# A minibinder against a Streptomyces primase/polymerase domain

The target is the DNA primase/polymerase bifunctional N-terminal domain-containing protein from Streptomyces.

Target sequence: MASAHPSPDTVRREWSSAAKLALIPLGRAFDAVRLADGVVHRTVGSDDSCVAADRLAQYLVDGPVIHDPGFRRYYVLVPPNTAETWGTPVAECLGEGTYLGVPRVDRTELDEHTQASYWVLPMTRPGHLCKPADVLALAMAGGCVTDEGES

Starting binder sequence: QRIFDMSSPEDAREFVRVMKDLIENSSYLSEDEKRKLALAYLKIVEKAQGGGLVSINEIRLKDFGLQ

Co-folded model of the target and the binder:
């Protein structure tokens, strides 16, 4: 994996940019399932960031999750090519052709002033990704409210 | 800032500066990808001239006819 390379500091350089994130092409190392805040918060039963992190860790077996509070969405990282077989109206799986802003690994807290993306569950082990079936269950639990006023 | 109000000339300039920096300094992007992303952000600016909020956290080439 990338950790076997002599440290060229390339990843650190990209994260030093004014935006403090890196654009990562999906479809290679991982795909991402995009979930609206409402879906996630309904499934975990809370909109508190600490409670959500704990419950997401259990749901996803500590798999990596990014939150974009400014646009009210979560990105759950899954194996590459998951988008080719993903199919539910509740959530979209993003793959090849999409570029995701990935925050620095040390940005793990919500900053209400900036509304910048941060890691709810950081990617601490190379190759440790969420299982698509777990993410589907997460999405279905919070998205399948079929009364009037569905969203 | 990750969110840009494109009705603000200051935000629009900052968006262009940030996107240029992200693309030019990337070690993960091929030269073809850099070219396509540069085109995508120009289309984002063009589309947002009527105002609106723009994020740099998700860029989908298919939204711009670039694959």
């Amino acid at each position: 994996m990338a950790s076997a390379h002599p440290s060229p500091d390339t990843v650190r350089r990209e994260w030093s940019s004014a935006a403090k994130l890196a654009l990562i092409p999906l479809g290679r190392a991982f795909d991402a399932v995009r979930l609206a805040d409402g879906v996630v918060h309904r499934t975990v039963g809370s909109d508190d960031s600490c409670v959500a992190a704990d419950r997401l860790a259990q749901y996803l077996v500590d798999g990596p999750v990014i939150h974009d509070p400014g646009f009210r969405r979560y990105y759950v990282l899954v194996p590459p090519n998951t988008a080719e077989t993903w199919g539910t109206p509740v959530a979209e799986c993003l793959g090849e052709g999409t570029y995701l802003g990935v925050p620095r690994v040390d940005r793990t807290e919500l900053d209400e002033h900036t509304q910048a993306s941060y890691w709810v569950l950081p990617m601490t082990r190379p190759g440790h990704l969420c299982k698509p079936a777990d993410v589907l269950a997460l999405a279905m639990a919070g998205g399948c409210v079929t009364d009037e006023g569905e969203s | 800032q990750r969110i840009f109000d494109m009705s603000s000339p200051e935000d629009a300039r900052e968006f262009v500066r940030v996107m240029k920096d992200l693309i030019e300094n990337s070690s993960y992007l091929s030269e073809d990808e850099k070219r396509k992303l540069a085109l995508a952000y120009l289309k984002i600016v063009e589309k947002a001239q009527g105002g609106g909020l723009v994020s740099i956290n998700e860029i989908r080439l298919k939204d711009f006819g670039l694959q």

All structures and outcomes here are computed predictions, and none comes from an experiment.

## The binder's loops, strand and first helix

The first candidate is S55G, in a binder loop where Ser55 rests against the target's Phe71. After S55G, the binder is predicted to hold on to the target more tightly than the starting design does. Gly55 only grazes Phe71, while the binder's Gln1 gains contact with the target's Leu21 and Ala116. Glycine may let the loop adopt a more comfortable shape. This design becomes the incumbent, the best so far and the basis for the next mutation.

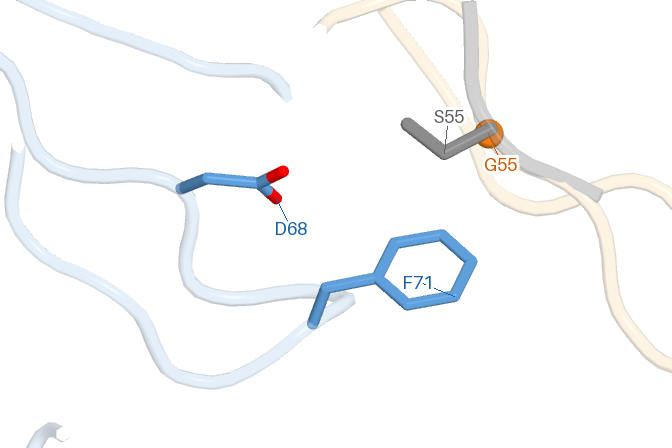
S55G beside the target's Asp68 and Phe71, with the old side chain in gray, the new one in orange and target residues in blue. Only one of the repeated predictions is pictured each time, with dashes for its possible hydrogen bonds; some don't hold up in repeat predictions, and the text doesn't count them.

L29Y replaces a binder loop leucine that lies against the target's Tyr99. When you put L29Y into the binder, predicted affinity falls far below the incumbent's. Tyr29 touches the target's Leu23 and Tyr99 and hydrogen-bonds to the Leu23 backbone. However, the binder's Tyr28 loses its packing against the target's Ala22 and Ile24, as does the binder's Glu33 against Tyr99. The larger ring probably displaces its neighbours, and Leu29 stays.

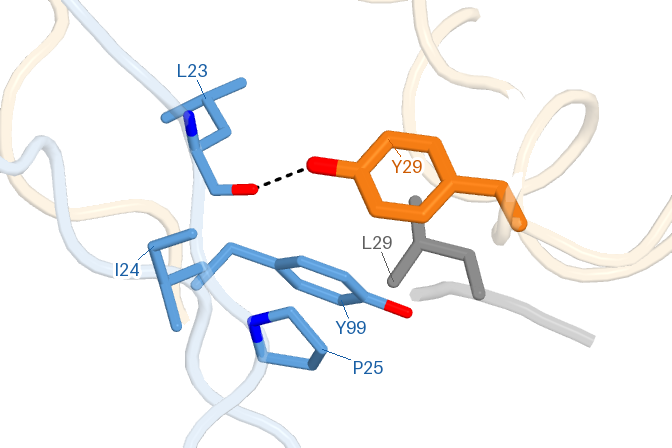
L29Y with the target's Leu23, Ile24, Pro25 and Tyr99.

G55N revisits the binder glycine that skims the target's Phe71. If the binder takes on G55N, its modelled engagement with the target is impaired. Asn55 meets Phe71 and hydrogen-bonds to the target's Asp68, and the binder's Val18 reaches the target's Ala19. Meanwhile, the binder's Gln1 and Tyr28 lose the target's Ala116 and Ala22, respectively. Glycine outperforms both serine and asparagine and is kept, perhaps because backbone freedom matters more here than side-chain contact.

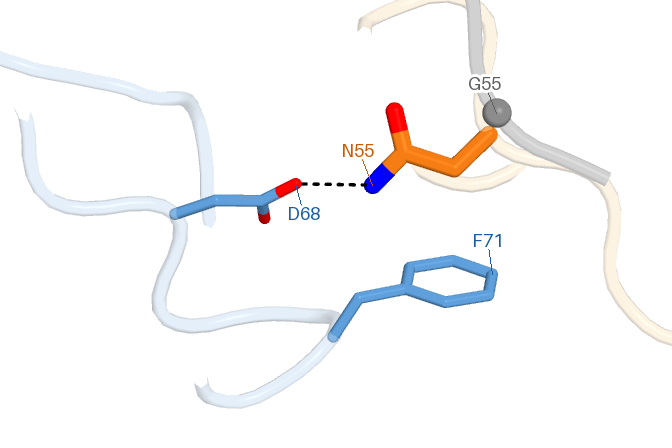
G55N beside the target's Asp68 and Phe71.

R60K lies on the binder's strand, where Arg60 forms a salt bridge with the target's Glu92, touches its Thr98 and sits near the like charge of its Arg34. With R60K, the complex is predicted to stay about as stable as before. Lysine reproduces these interactions, presumably because it carries the same charge. The incumbent keeps Arg60.

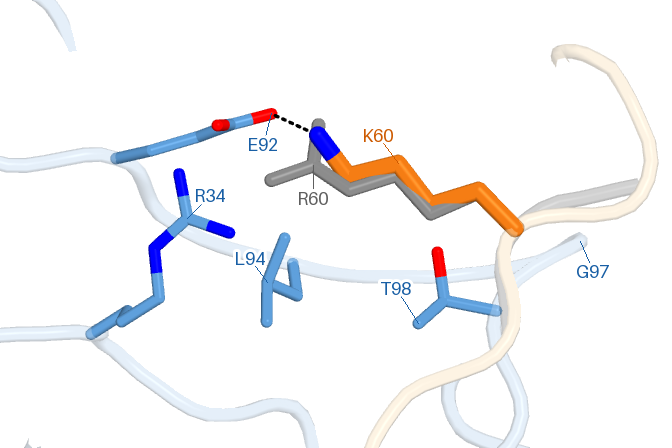
R60K among the target's Arg34, Glu92, Leu94, Gly97 and Thr98.

L22M alters the binder's first helix, where Leu22 nestles against the target's Leu21 and Leu23. The L22M variant is expected to bind about as strongly as the incumbent. Methionine covers the same leucines, although the binder's Gln1 slips off the target's Leu21 and Ala116. This patch seems to accept either hydrophobic side chain, and Leu22 remains.

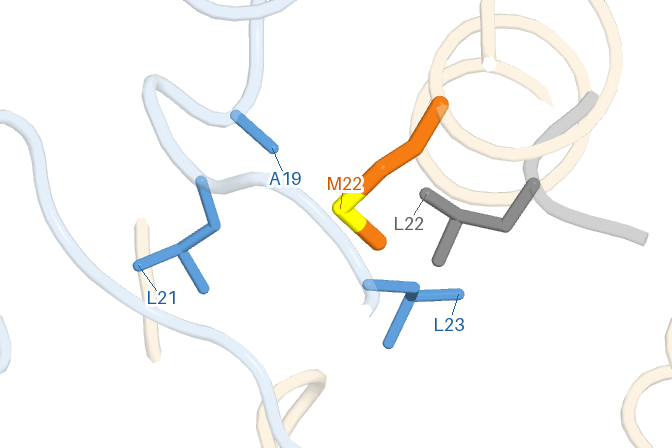
L22M with the target's Ala19, Leu21 and Leu23.

## The loop between the helices and the approach to the strand

S27P changes a binder loop serine that has no lasting contact with the target. What S27P does to predicted binding, relative to the incumbent, is improve it. Pro27 has no lasting contact either. Elsewhere, the binder's Arg2 settles against the target's Ala116 as the binder's Gln1 leaves Ala116 and the target's Leu21. These shifts do not clearly explain the gain, but proline restricts the backbone and may hold the loop in a useful shape. S27P joins S55G in the incumbent.

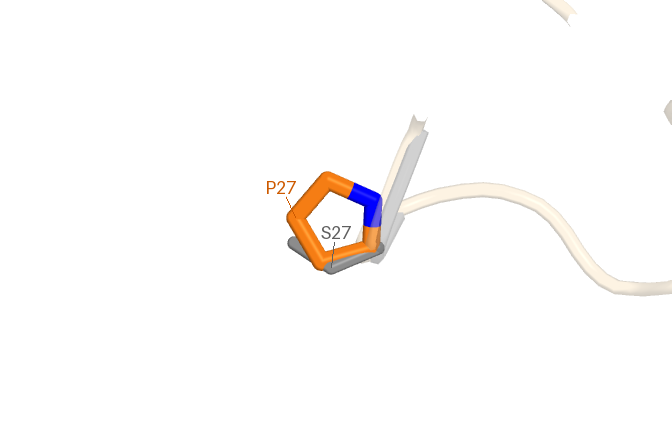
S27P, with no target residue near enough to be drawn.

N57Y replaces a binder asparagine just before the strand, which hydrogen-bonds to the target's Asp68 and Ser117 and pairs backbone to backbone with its Gly101. After N57Y, the binder is predicted to grip the target more loosely than the incumbent does. Tyr57 keeps the Gly101 bond, bonds to the Ser117 backbone and lies against the target's Leu21, Asp68, Ala116 and Ser117. The hydrogen bond to Asp68 is gone, and a bulky ring may suit this polar spot poorly. Asn57 is retained.

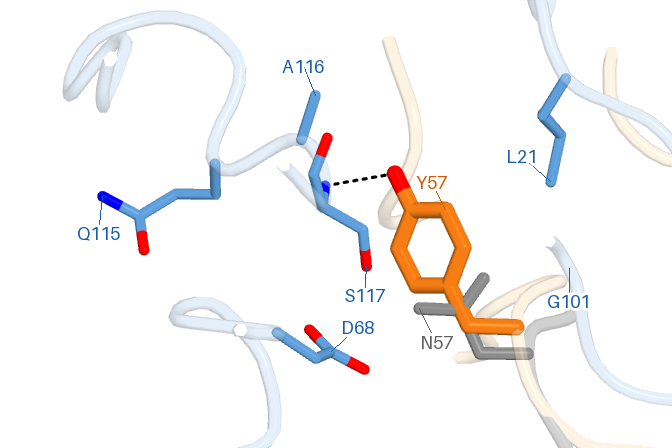
N57Y among the target's Leu21, Asp68, Gly101, Ala116 and Ser117.

Y28F removes the hydroxyl from a binder loop tyrosine that leans on the target's Ala22 and Ile24. When you put Y28F into the binder, computed affinity holds. Phenylalanine makes the same contacts, which suggests that the ring does the work on this nonpolar surface. The incumbent keeps Tyr28.

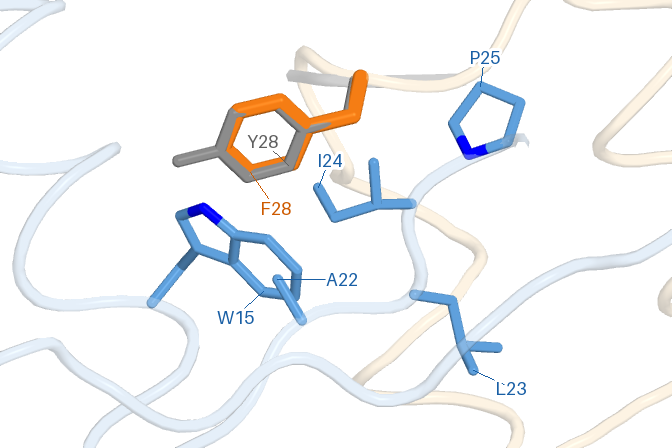
Y28F with the target's Trp15, Ala22, Leu23, Ile24 and Pro25.

I56F enlarges a binder loop residue that only brushes the target's Leu21 and Leu23. If the binder takes on I56F, its engagement with the target is predicted to be enhanced. Phe56 itself makes only glancing contact with those leucines and the target's Gly101. Next door, the binder's Asn57 gives up packing with the target's Asp68 and bonding to its Ser117, and instead meets the target's Phe71 and hydrogen-bonds to its Tyr75. The binder's Glu58 loses contact with the target's Leu94. The benefit may therefore come from reseating the loop. The incumbent now carries S27P+S55G+I56F.

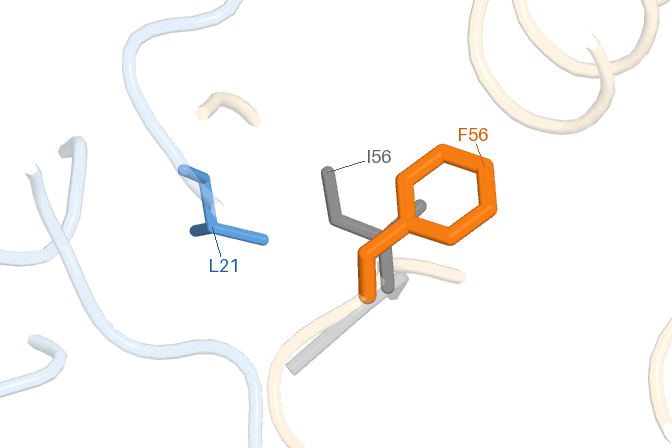
I56F beside the target's Leu21.

## The helices and the N-terminal loop

D21E lengthens an acidic side chain on the binder's first helix that just reaches the target's Ala19. With D21E, the modelled complex remains about as strong as before. Glu21 grazes the target's Ser17 instead, and both contacts are probably too marginal to matter. Asp21 stays.

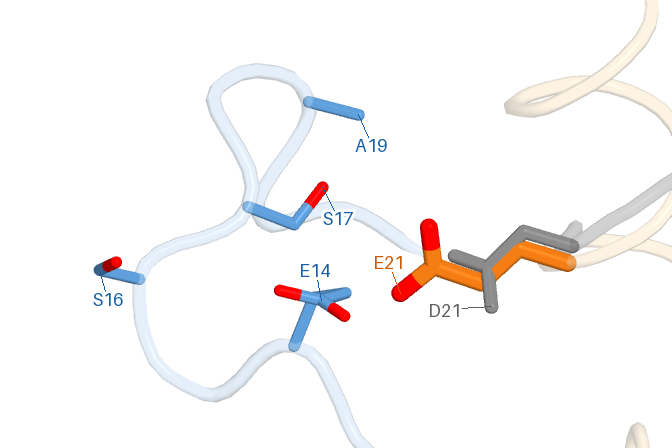
D21E near the target's Glu14, Ser16, Ser17 and Ala19.

R2S shortens the binder's Arg2, which in the current incumbent only skims the target's Thr114. The R2S variant is predicted to bind about as strongly. Ser2 hydrogen-bonds to the backbone of the target's Thr114, Gln115 and Ala116, and rests against Ala116. Such bonds near a chain end may do little more than replace bonds to water. The mutation is not carried forward.

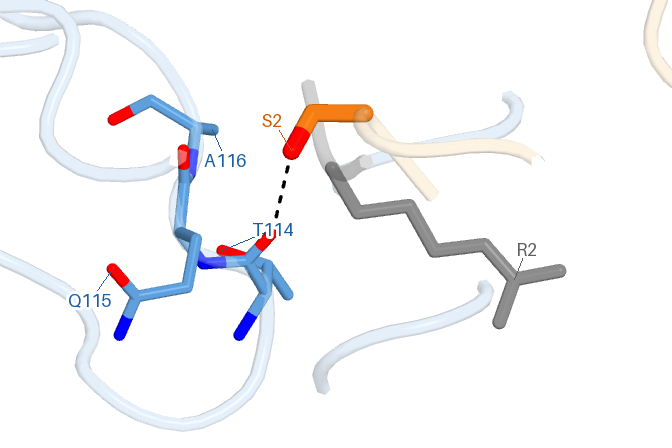
R2S with the target's Thr114, Gln115 and Ala116.

E33D falls in the binder's second helix, where Glu33 both lies against and hydrogen-bonds to the target's Tyr99. What E33D does to computed binding, relative to the incumbent, is reduce it. Asp33 keeps both interactions, but the binder's Tyr41 loses the target's Leu23. The binder's Asn57 moves from the target's Phe71 and Tyr75 back to Asp68 and Ser117, and the binder's Glu58 regains the target's Leu94. Reaching Tyr99 with a shorter side chain may shift the whole binder, and Glu33 is kept.

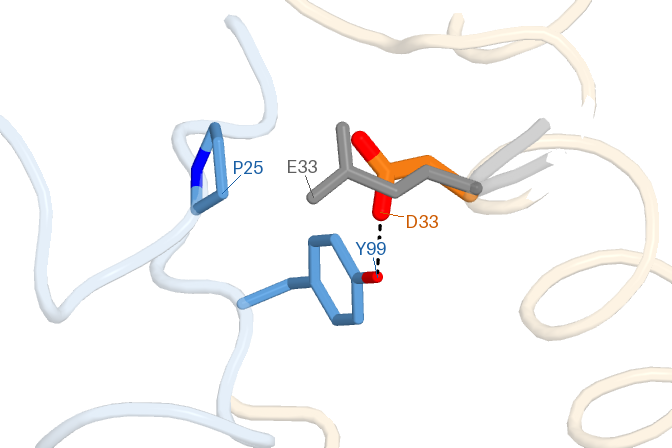
E33D beside the target's Pro25 and Tyr99.

V16S replaces a valine in the binder's first helix that makes no persistent contact with the target. After V16S, the binder is expected to hold the target more loosely than the incumbent does. Ser16 makes no such contact either. The binder's Phe56 and Glu58 gain the target's Leu21 and Leu94, respectively, and the binder's Asn57 trades the target's Phe71 for Asp68. These changes offer no clear explanation, though losing a hydrophobic side chain could loosen the binder's own fold. Val16 remains.

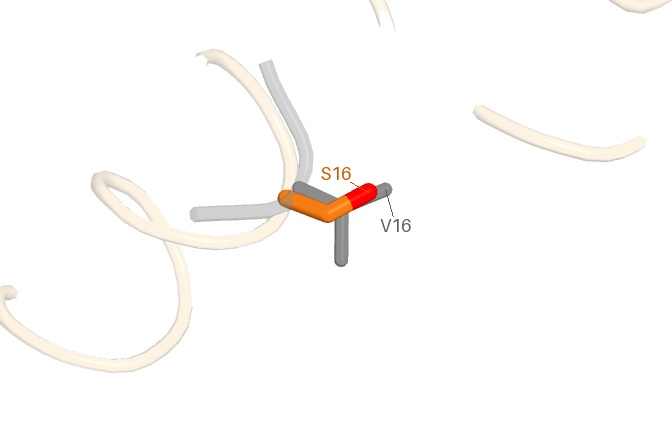
V16S, with no target residue within drawing distance.

M6L changes a methionine in the binder's N-terminal loop, also without a stable partner on the target. When you put M6L into the binder, predicted affinity holds steady. Leucine finds no partner either, and this conservative exchange apparently disturbs little. The incumbent is unchanged.

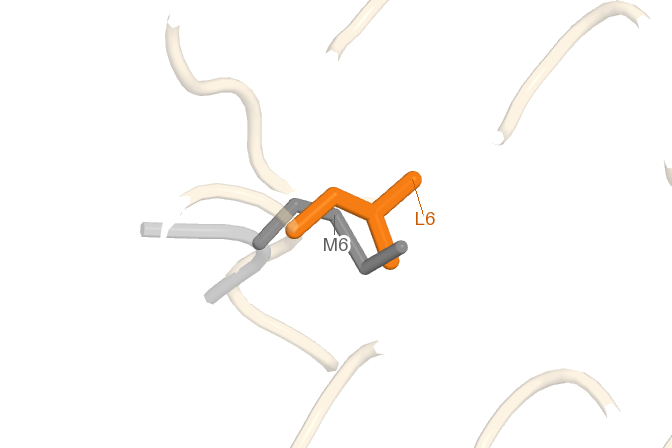
M6L, with no target residue close enough to show.

L37Y sits in the binder's second helix, where Leu37 presses against the target's Tyr99. If the binder takes on L37Y, its predicted engagement with the target is severely impaired. This candidate cannot be placed reliably on the target, so its contacts are unknown. One plausible reading is that tyrosine is too large for the space leucine fills. Leu37 stays.

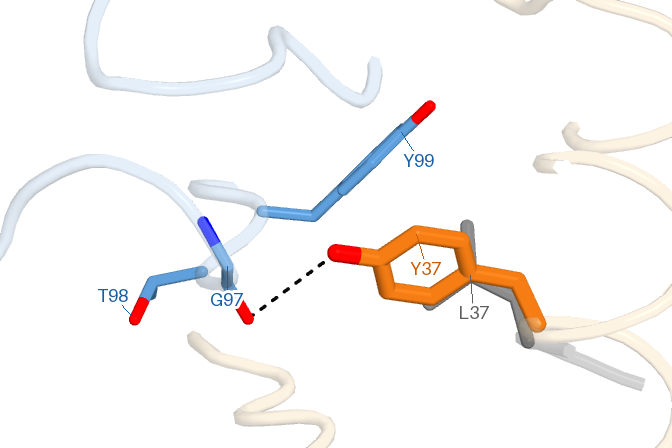
L37Y with the target's Gly97, Thr98 and Tyr99.

## The strand and the rim of the first helix

E58F removes a charge from the binder's strand. Glu58 forms salt bridges with the target's Arg34 and Arg73, hydrogen-bonds to its Tyr75, and lies against Arg34 and Tyr75. With E58F, the complex is computed to keep roughly its former strength. Phe58 gives up the polar bonds but contacts the target's Arg34, Tyr75, Leu94, Thr98 and Leu100. Broader packing appears to offset the lost charge pairing. The incumbent keeps Glu58.

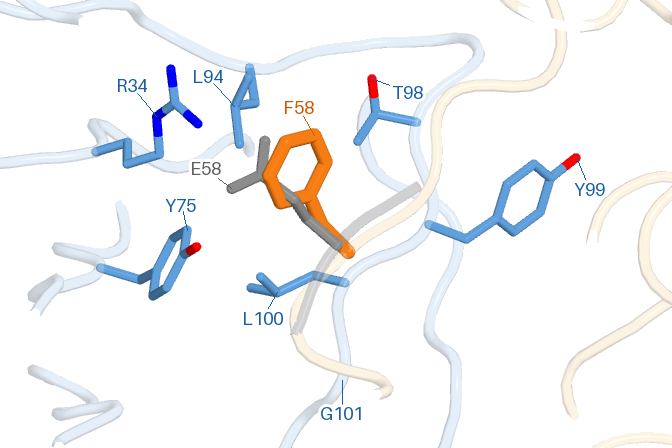
E58F among the target's Arg34, Tyr75, Leu94, Thr98 and Leu100.

E58W replaces the same binder glutamate, with its links to the target's Arg34, Arg73 and Tyr75. The E58W variant is predicted to bind about as strongly as the incumbent. Trp58 covers the same target residues as phenylalanine, and the binder's Arg60 no longer sits close to the target's Arg34. Again, packing seems to trade evenly against polar bonds, and Glu58 remains.

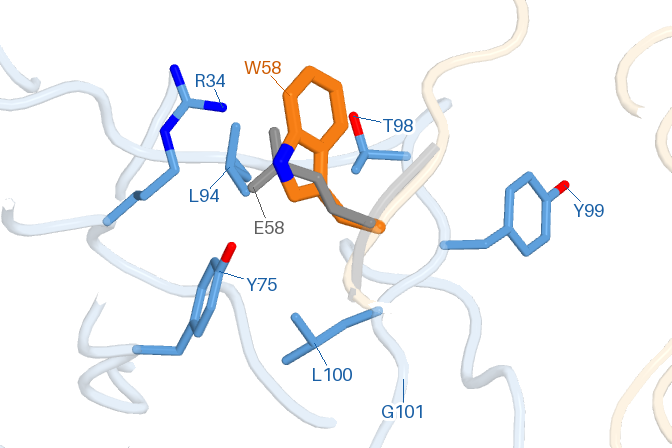
E58W among the target's Arg34, Tyr75, Leu94, Thr98 and Leu100.

D21T returns to the binder aspartate that lightly touches the target's Ala19. What D21T does to modelled binding, relative to the incumbent, is essentially nothing. Thr21 grazes the target's Trp15, and the binder's Pro27 comes to rest on that ring. Aspartate, glutamate and threonine fare alike, so charge is probably unimportant here. The mutation is not adopted.

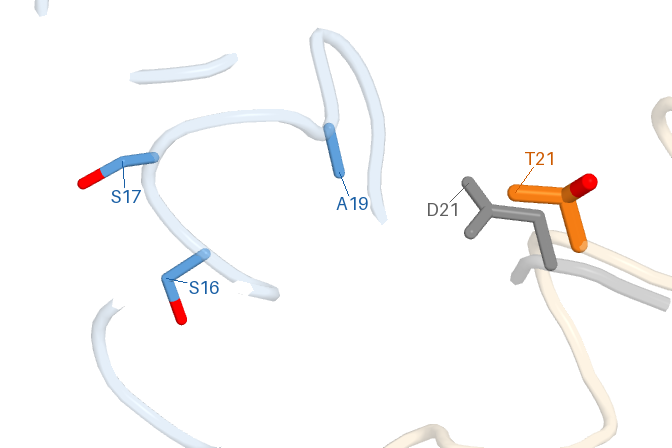
D21T near the target's Ser16, Ser17 and Ala19.

## The interface as a whole

The best design overall is S27P+S55G+I56F. It is predicted to bind far better than the starting design, and its interface is modelled with confidence.

Final binder sequence: QRIFDMSSPEDAREFVRVMKDLIENSPYLSEDEKRKLALAYLKIVEKAQGGGLVGFNEIRLKDFGLQ

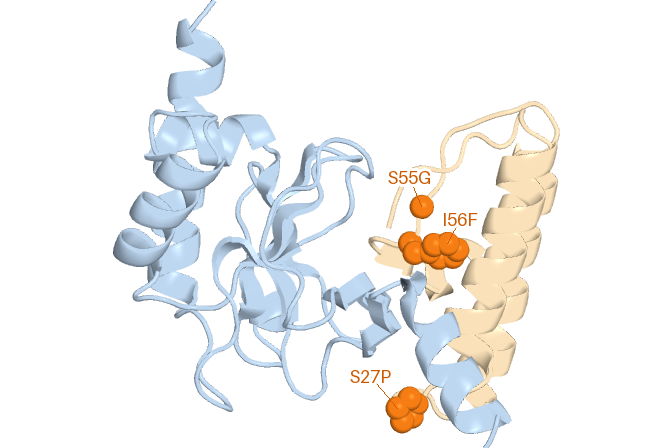
The final complex, with the target in pale blue, the binder in pale orange and the side chains that differ from the start as orange spheres.

The predictions favor a binder whose Asn57, Ile59 and Leu61 pair backbone to backbone with the target's Gly101, Tyr99 and Gly97. Along this stretch, binder position 57 does better with a compact polar residue than with tyrosine. Position 58 accepts either glutamate, facing the target's Arg34 and Arg73, or a large aromatic ring. Position 60 takes arginine or lysine opposite the target's Glu92.

Around the target's Tyr99, the predictions favor leucine at binder positions 29 and 37 and the full reach of glutamate at 33. The target's nonpolar run from Leu21 to Ile24 is met by leucine or methionine at binder position 22, an aromatic ring at 28 and tyrosine at 41.

The predicted gains come from the binder's Pro27, Gly55 and Phe56, which make little direct contact and may act through loop shape. The changes to avoid are, above all, tyrosine at binder position 29 or 37, followed by tyrosine at 57, asparagine at 55, aspartate at 33 and serine at 16.